# Antibody replacements against a KTSC domain-containing protein

The target was a KTSC domain-containing protein from Bacillaceae: MQLQAINSSKIEAVGYDNNGMILRLKFKYITCDYYEVPSEVYRNFMAASSKNGYFTKHIKNSYRYCIV

The starting antibody Fv, numbered sequentially along each chain, was: VH: EVQLVQSGAEVKKPGSSVKVSCKASGGSFYYSEDNWVRQAPGQGLEWMGGILLLLGTINYAQKFQGRVTITADESTSTAYMELSSLRSEDTAVYFCARWEYSEDQHEEIWGQGTMVTVSS VL: QSVLTQPPSASGTPGLRVTISCSGSSSKGRLGGFNWYQHLPGTAPKLLIHSDKKRASGVPDRFSGSKSGTSASLAISGLQSEDEADYYCAAYDIKGNTTVFGGGTKLTVL

The predicted pose of the binder on its target:
């Protein structure tokens, strides 16, 4: 999965696999895969003015994850 | 070198609650995963739950869901585990354990354990 | 719900090799990263192996871990009397975001 660098205080990069519905978020020392994430959520995350705010409100507690 | 120091032993009555603290002497508290594990007399190790501050996620073993509350205070580098509605079966040594995420390999660090005795 | 099954006891001879098994039963989930712990009563557990086969800092290379499917194995070569202890496997249950310990294996060095 290709990661795209983003401008955020906590999230360094993001990737999305449409076929697997996997959102990958890279933080400073860990990378997390979030499962069963709709593509609309990815698009809204990318469009959000605050990536950290969107993550906290809509992603953090809404999807299963694994540290990879 | 990081050390975890837990609060002292406690004797509790059935039906009460206990709150065990686990203070870290250093390390990256924000990039750390703190886990709580207990061992009752004659029994094996049992995971109770854990917290990862970076993600703000808290996970509990199903057996303890509804009775255990795990919290953390980043400003004091202290994690807490509270177990309510205590019964004699909750008599055990309670450990905190920390895995620190970093570029370099770090040891998983264990507190010294806190004996909690539940008796009438 | 995932369960990790270990033999309740094992024995080995000084200088030889012993293997401790950990069989995972995963009805609806996946098991990730196996850890192995050495535990001497009255002390905190000590991490030996993490991420299936990576030795923790300061752990001698006579300790090794391996994984096959949902099962894991700890091997101890050059067995020494101080290796007499309780050994636990643990794994991450991805579906539940929880950690599961095996029941433990008491190793006797004869």
């Amino acid at each position: 999965m290709q990661l795209q660098a983003i401008n955020s205080s906590k999230i360094e990069a993001v990737g999305y696999d449409n076929n697997g519905m996997i959102l990958r978020l890279k933080f400073k020392y860990i990378t997390c895969d979030y499962y069963e994430v709709p593509s609309e959520v990815y698009r809204n995350f990318m469009a959000a003015s605050s990536k950290n705010g969107y993550f906290t409100k809509h992603i953090k507690n809404s999807y299963r994850y694994c540290i990879v | 070198e990081v050390q975890l120091v837990q609060s002292g032993a406690e004797v509790k009555k059935p039906g009460s609650s206990v709150k065990v603290s686990c203070k870290a002497s250093g390390g990256s508290f924000y990039y750390s995963e703190d886990n709580w594990v207990r061992q009752a007399p004659g029994q094996g190790l049992e995971w109770m739950g854990g917290i990862l501050l970076l993600l703000g996620t808290i996970n509990y073993a199903q057996k303890f869901q509804g009775r255990v509350t795990i919290t953390a205070d980043e400003s004091t580098s202290t994690a807490y585990m509270e177990l309510s509605s205590l019964r004699s079966e909750d008599t055990a040594v309670y450990f905190c354990a920390r895995w620190e995420y970093s570029e370099d390999q770090h040891e998983e660090i264990w507190g010294q354990g806190t004996m909690v005795t539940v008796s009438s | 719900q995932s369960v990790l099954t270990q033999p309740p006891s094992a024995s080995g001879t000084p200088g030889l090799r012993v293997t401790i098994s950990c069989s995972g039963s995963s009805s609806k989930g996946r098991l990730g990263g196996f850890n192995w712990y050495q535990h001497l009563p009255g002390t905190a557990p000590k991490l030996l192996i993490h991420s299936d086969k990576k030795r923790a800092s300061g752990v001698p290379d006579r300790f090794s871990g391996s994984k096959s499917g949902t099962s894991a194995s700890l091997a101890i070569s050059g067995l020494q009397s101080e290796d007499e202890a309780d050994y636990y496997c643990a794994a991450y249950d991805i579906k539940g975001n929880t950690t599961v310990f095996g029941g433990g294996t008491k190793l006797t060095v004869l």

All structures and binding outcomes here were predicted by computation, and none was measured in an experiment.

## Step 1: heavy-chain Y30H + Y31H

Two CDR-H1 tyrosines became histidines. Their contacts were unknown, since the starting antibody could not be placed reliably on the target. Predicted affinity fell, and the starting design was kept. The variant's placement was also uncertain, so no contacts explained the loss.

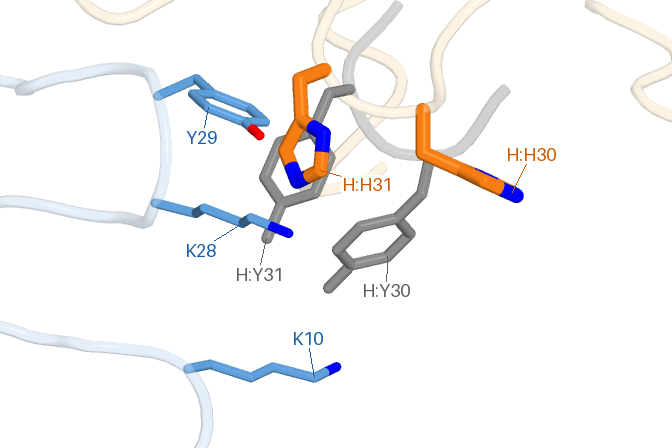
Heavy-chain Y30H + Y31H with target K10, K28 and Y29, showing old side chains in gray, new ones in orange and target residues in blue. Throughout, dashed lines are the polar contacts of just the one model drawn; some don't hold up in repeat predictions, and the text doesn't count them.

## Step 2: heavy-chain W99I + light-chain K95N

A CDR-H3 tryptophan became isoleucine and a CDR-L3 lysine became asparagine, again with no known starting contacts. Predicted affinity rose, making this the best design so far. Heavy-chain I99 had no consistent target partner, while light-chain N95 grazed target R64. Removing a positive charge near that arginine may have helped, but neither replacement was tested alone.

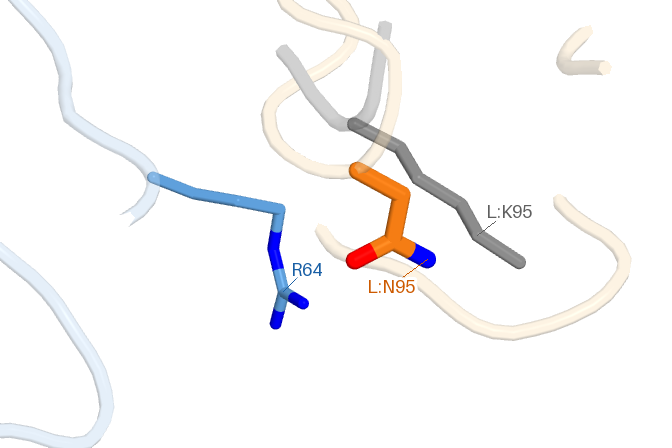
Light-chain K95N with target R64.

## Step 3: heavy-chain Y30S + E33D

In CDR-H1, Y30 had brushed target K10, and E33 had brushed target I67. Shortening both left predicted affinity about the same, and the pair was not kept. The serine made no lasting contact and the aspartate still just reached I67, suggesting that the original side chains contributed little.

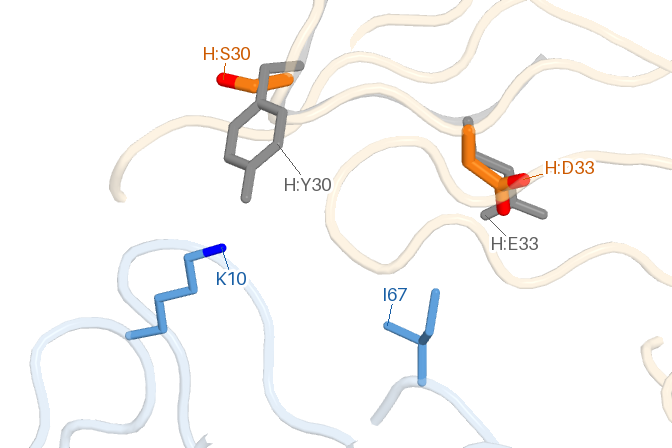
Heavy-chain Y30S + E33D with target K10 and I67.

## Step 4: heavy-chain S102G

This CDR-H3 serine lightly touched target Y29. With glycine, predicted affinity was essentially unchanged, so serine stayed. Glycine made a similarly faint contact, implying that the hydroxyl was dispensable.

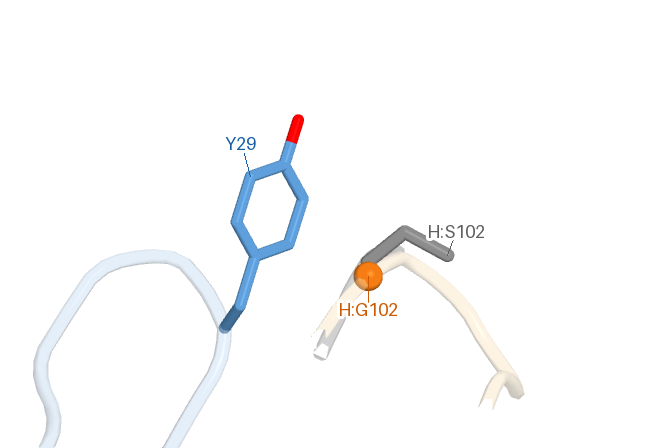
Heavy-chain S102G with target Y29.

## Step 5: heavy-chain Y31I

Y31 in CDR-H1 rested against target K28 and Y29. The isoleucine variant was a comparable predicted binder and was not adopted. It lay against the same residues, so this contact apparently did not require an aromatic ring.

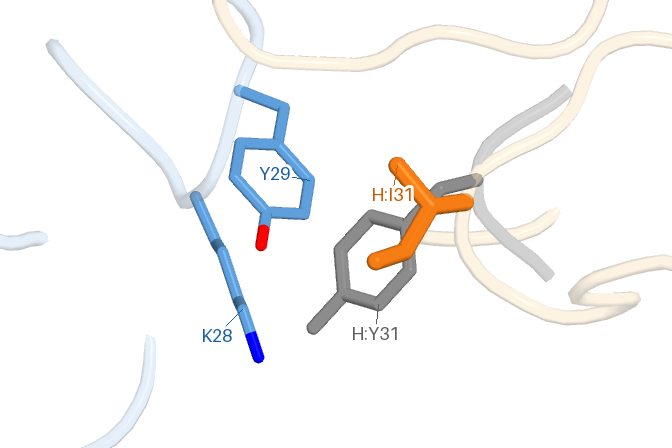
Heavy-chain Y31I with target K28 and Y29.

## Step 6: light-chain N95W

The CDR-L3 asparagine that grazed target R64 became tryptophan. Predicted affinity held roughly steady, and asparagine was retained. Tryptophan lay against R64 and hydrogen-bonded to it through its own backbone, but these added contacts brought no evident benefit.

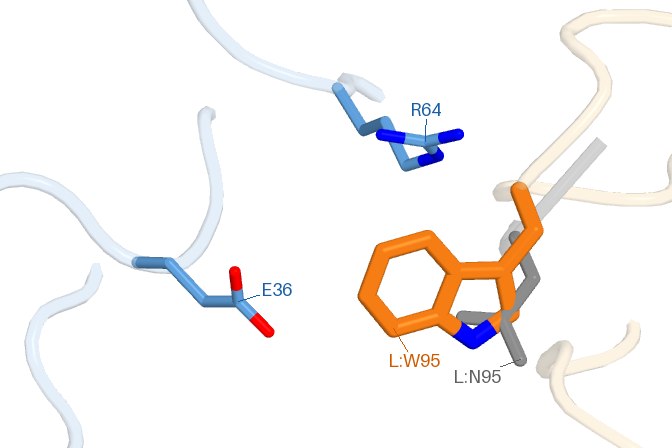
Light-chain N95W with target E36 and R64.

## Step 7: heavy-chain L52F

L52 in CDR-H2 sat against target I30, Y65 and I67. With phenylalanine, predicted affinity rose sharply, and the variant became the best design so far.

The ring contacted target I30 and I67, and nearby contacts shifted. Heavy-chain L55 gained packing against target I30, C32 and Y65, while giving up target F55 and a backbone hydrogen bond to target K60. Heavy-chain Y101 lost contact with target I67. The larger ring probably reseated the loop, fitting L55 more snugly into this hydrophobic patch. A replacement can thus matter through its neighbours.

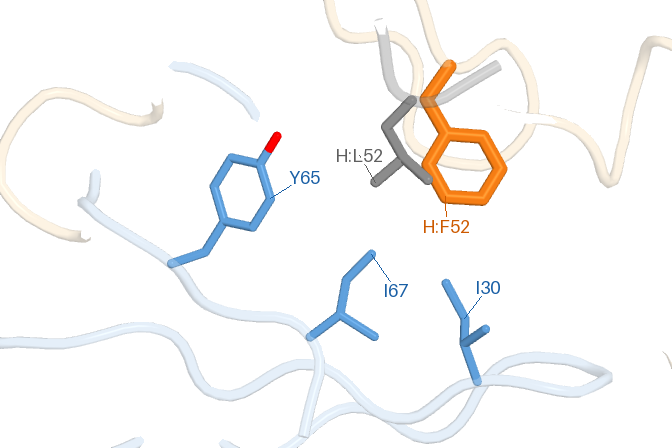
Heavy-chain L52F with target I30, Y65 and I67.

## Step 8: heavy-chain L54R

L54 in CDR-H2 nestled against target F27 and I30, and its backbone hydrogen-bonded to target K10. Arginine made a far poorer predicted binder and was rejected. The antibody could no longer be positioned with confidence. A positive charge was probably unwelcome on a nonpolar surface next to a lysine.

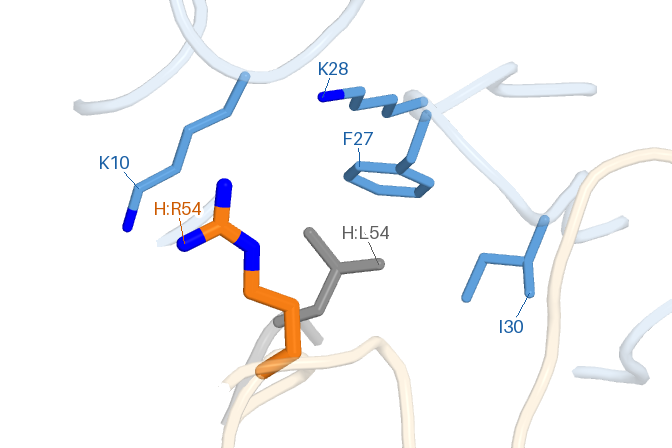
Heavy-chain L54R with target K10, F27, K28 and I30.

## Step 9: heavy-chain L54F

The same leucine, lying on target F27 and I30, next became phenylalanine. Predicted affinity was lower, so leucine remained. The ring preserved those contacts and added packing against target K10, with the backbone hydrogen bond intact. Elsewhere, heavy-chain Y31 lost target K28 and heavy-chain Y101 regained target I67. Together with the arginine result, this suggested that the site was sensitive to size and shape as well as hydrophobicity.

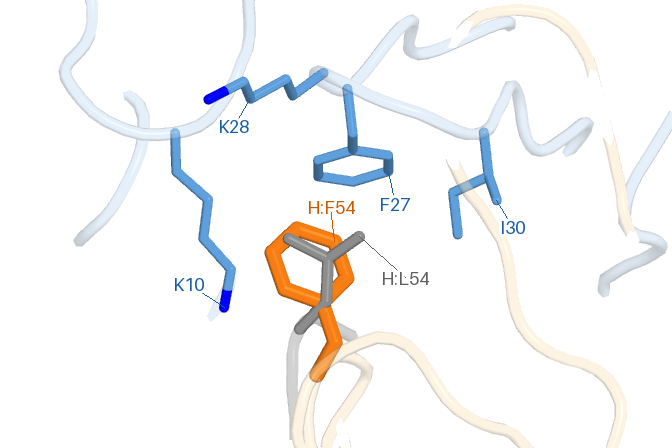
Heavy-chain L54F with target K10, F27, K28 and I30.

## Step 10: heavy-chain G56D + light-chain N95S

In the best design so far, both residues made hydrogen bonds through their backbones: heavy-chain G56 to target K60, and light-chain N95 to target R64. Predicted affinity fell, and both replacements were dropped. The aspartate lay against K60 and formed a salt bridge with it, while the serine only skimmed R64. The bridge may not have repaid the lost hydrogen bonds or glycine's flexibility, though the two replacements' effects could not be separated.

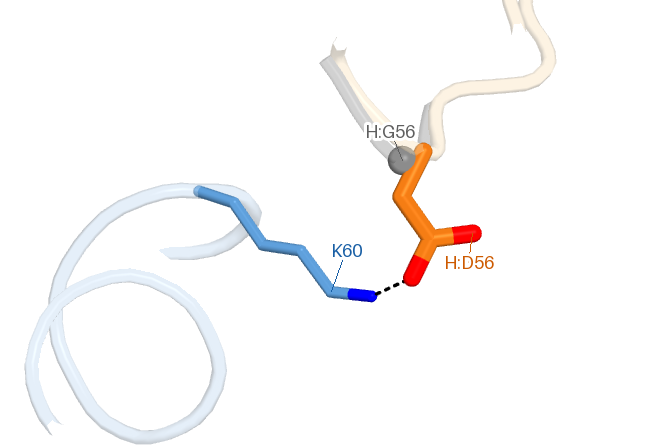
Heavy-chain G56D with target K60.

## Step 11: heavy-chain L55N

L55 in CDR-H2 was surrounded by target F27, I30, C32, Y65 and I67. Predicted affinity was far lower with asparagine, and leucine was kept. No dependable binding arrangement emerged. Although asparagine is close to leucine in size, its polar amide was probably costly to bury among these largely nonpolar side chains.

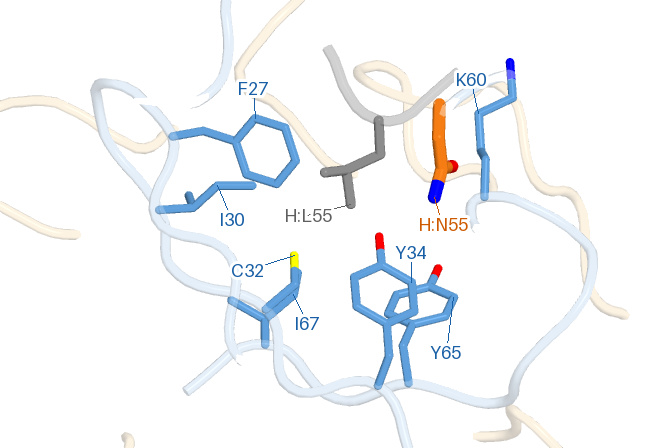
Heavy-chain L55N with target F27, I30, C32, Y34, K60, Y65 and I67.

## Step 12: heavy-chain S102R

Arginine replaced the CDR-H3 serine at the edge of target Y29. Predicted affinity hardly moved, and the replacement was set aside. Contact with Y29 stayed marginal, although light-chain R30 newly met target Y35. Since both glycine and arginine were tolerated, this position seemed peripheral.

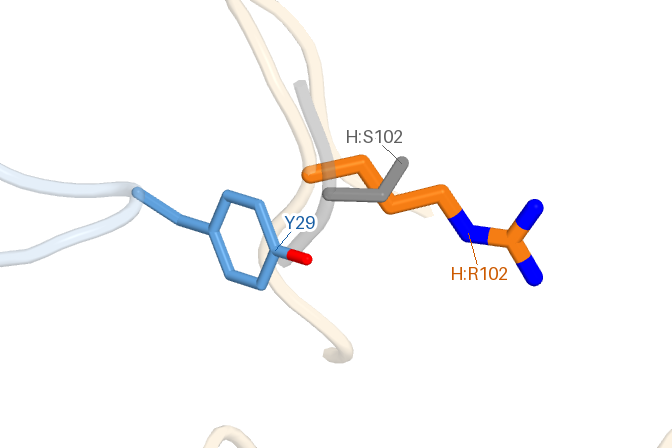
Heavy-chain S102R with target Y29.

## Step 13: heavy-chain N59I

N59 in CDR-H2 formed a hydrogen bond with target Y65. Predicted affinity fell steeply with isoleucine, so asparagine stayed. The modelled complex was too uncertain to assign contacts. An isoleucine side chain cannot hydrogen-bond, and losing that link to the tyrosine was a likely cause.

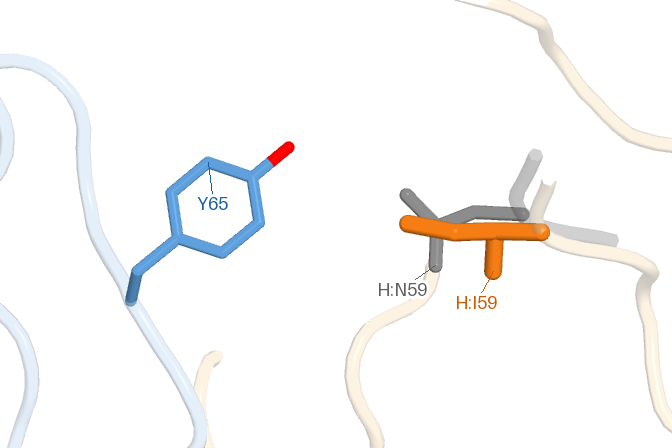
Heavy-chain N59I with target Y65.

## Step 14: light-chain N97Q

N97 in CDR-L3 leaned on target Y65 and hydrogen-bonded to its backbone. Glutamine gave a better predicted binder, which became the best design so far. It preserved both interactions and also pressed against target R64. The extra methylene probably extended its reach without sacrificing the amide's hydrogen bond.

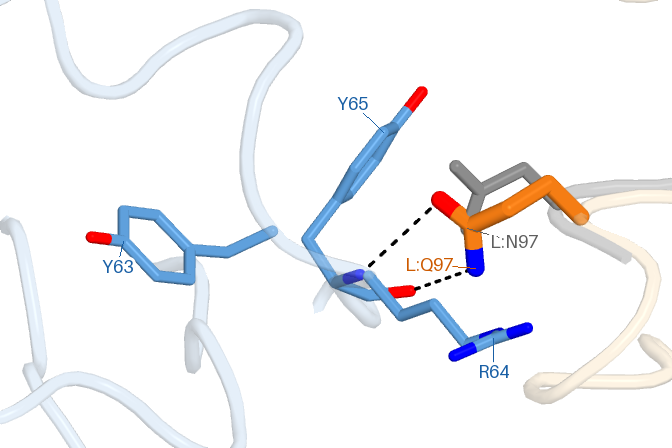
Light-chain N97Q with target Y63, R64 and Y65.

## Step 15: light-chain G32H + Y92W

G32 in CDR-L1 scarcely reached target C66, while Y92 in CDR-L3 rested on that cysteine and hydrogen-bonded to the backbone of target Y65. Predicted affinity was higher with the pair, and both were carried forward.

Histidine sat against C66 and hydrogen-bonded to the backbone of target I67. Tryptophan kept the old tyrosine's interactions and added packing against Y65. Fuller coverage of this target strand plausibly explained the gain, though neither replacement could be credited alone.

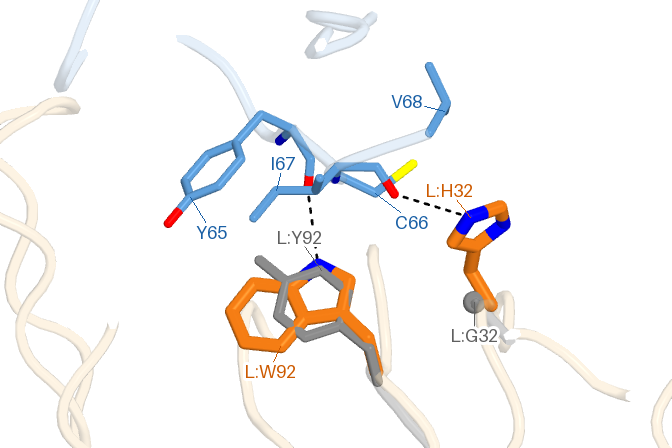
Light-chain G32H + Y92W with target Y65, C66, I67 and V68.

## Step 16: light-chain G96L

G96 in CDR-L3 had no persistent contact with the target. Leucine left predicted affinity much as before and was not kept. It found no regular partner either, so its added bulk probably lay outside the interface.

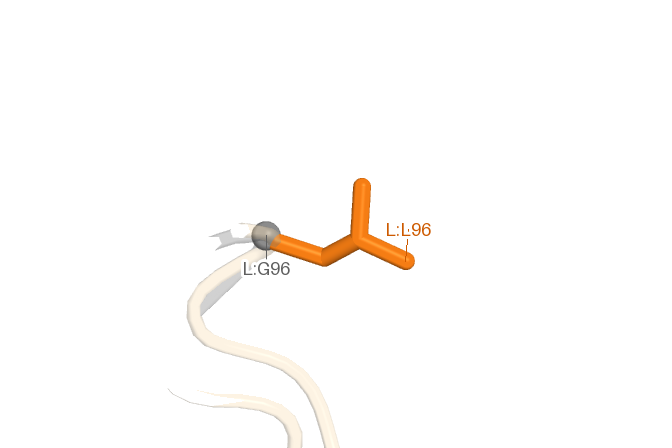
Light-chain G96L, with no target residue near enough to show.

## Step 17: heavy-chain Y30K + T57I

Y30 in CDR-H1 brushed target K10, while T57 in CDR-H2 lay against target Y65 and hydrogen-bonded to it. The variant was a poorer predicted binder and was discarded. The new lysine made no stable contact, and the isoleucine touched Y65 without the hydrogen bond. Heavy-chain L55 also lost target Y65 and I67. Removing the threonine hydroxyl may have loosened the loop, but a cost from Y30K could not be excluded.

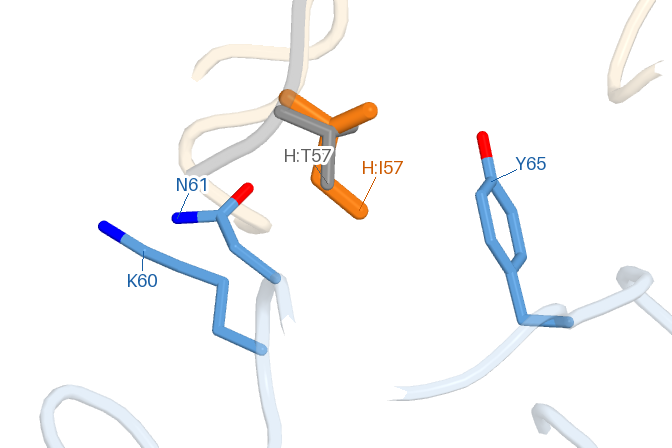
Heavy-chain T57I with target K60, N61 and Y65.

## The resulting design

The best design overall came from step 15 and was a far better predicted binder than the start, with a confidently modelled interface. It carried heavy-chain L52F + W99I and light-chain G32H + Y92W + K95N + N97Q.

Its sequence was: VH: EVQLVQSGAEVKKPGSSVKVSCKASGGSFYYSEDNWVRQAPGQGLEWMGGIFLLLGTINYAQKFQGRVTITADESTSTAYMELSSLRSEDTAVYFCARIEYSEDQHEEIWGQGTMVTVSS VL: QSVLTQPPSASGTPGLRVTISCSGSSSKGRLHGFNWYQHLPGTAPKLLIHSDKKRASGVPDRFSGSKSGTSASLAISGLQSEDEADYYCAAWDINGQTTVFGGGTKLTVL

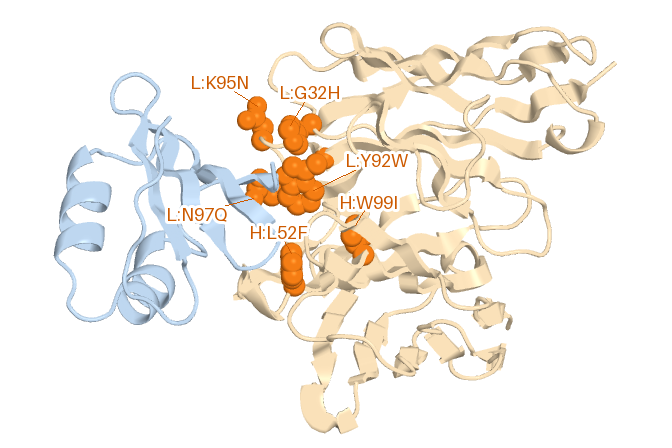
The whole final complex, with the target in pale blue, the binder in pale orange and side chains that differ from the start as orange spheres.

## What this target wanted from a binder

The predictions favored a closely fitted hydrophobic CDR-H2 over target F27, I30, C32, Y65 and I67, with phenylalanine at heavy-chain 52 and leucines at 54 and 55. Beside these, they favored polar side chains, heavy-chain T57 and N59, that hydrogen-bonded to target Y65. Heavy-chain Y31, Y101 and E103 added packing along target K28 to I30.

Along target R64 to I67, the favored light chain combined packing with hydrogen bonds to the target's backbone, using glutamine at 97 and, as a pair, histidine at 32 and tryptophan at 92. Light-chain I94 covered target Y35 and C66, and the backbone of light-chain N95 bonded to target R64.

The predictions argued against charge or extra bulk at heavy-chain 54, a polar residue at 55, and a nonpolar one at 59 or, less certainly, 57. Replacements at heavy-chain 102 and light-chain 96 offered little, and an added contact or salt bridge did not guarantee higher predicted affinity.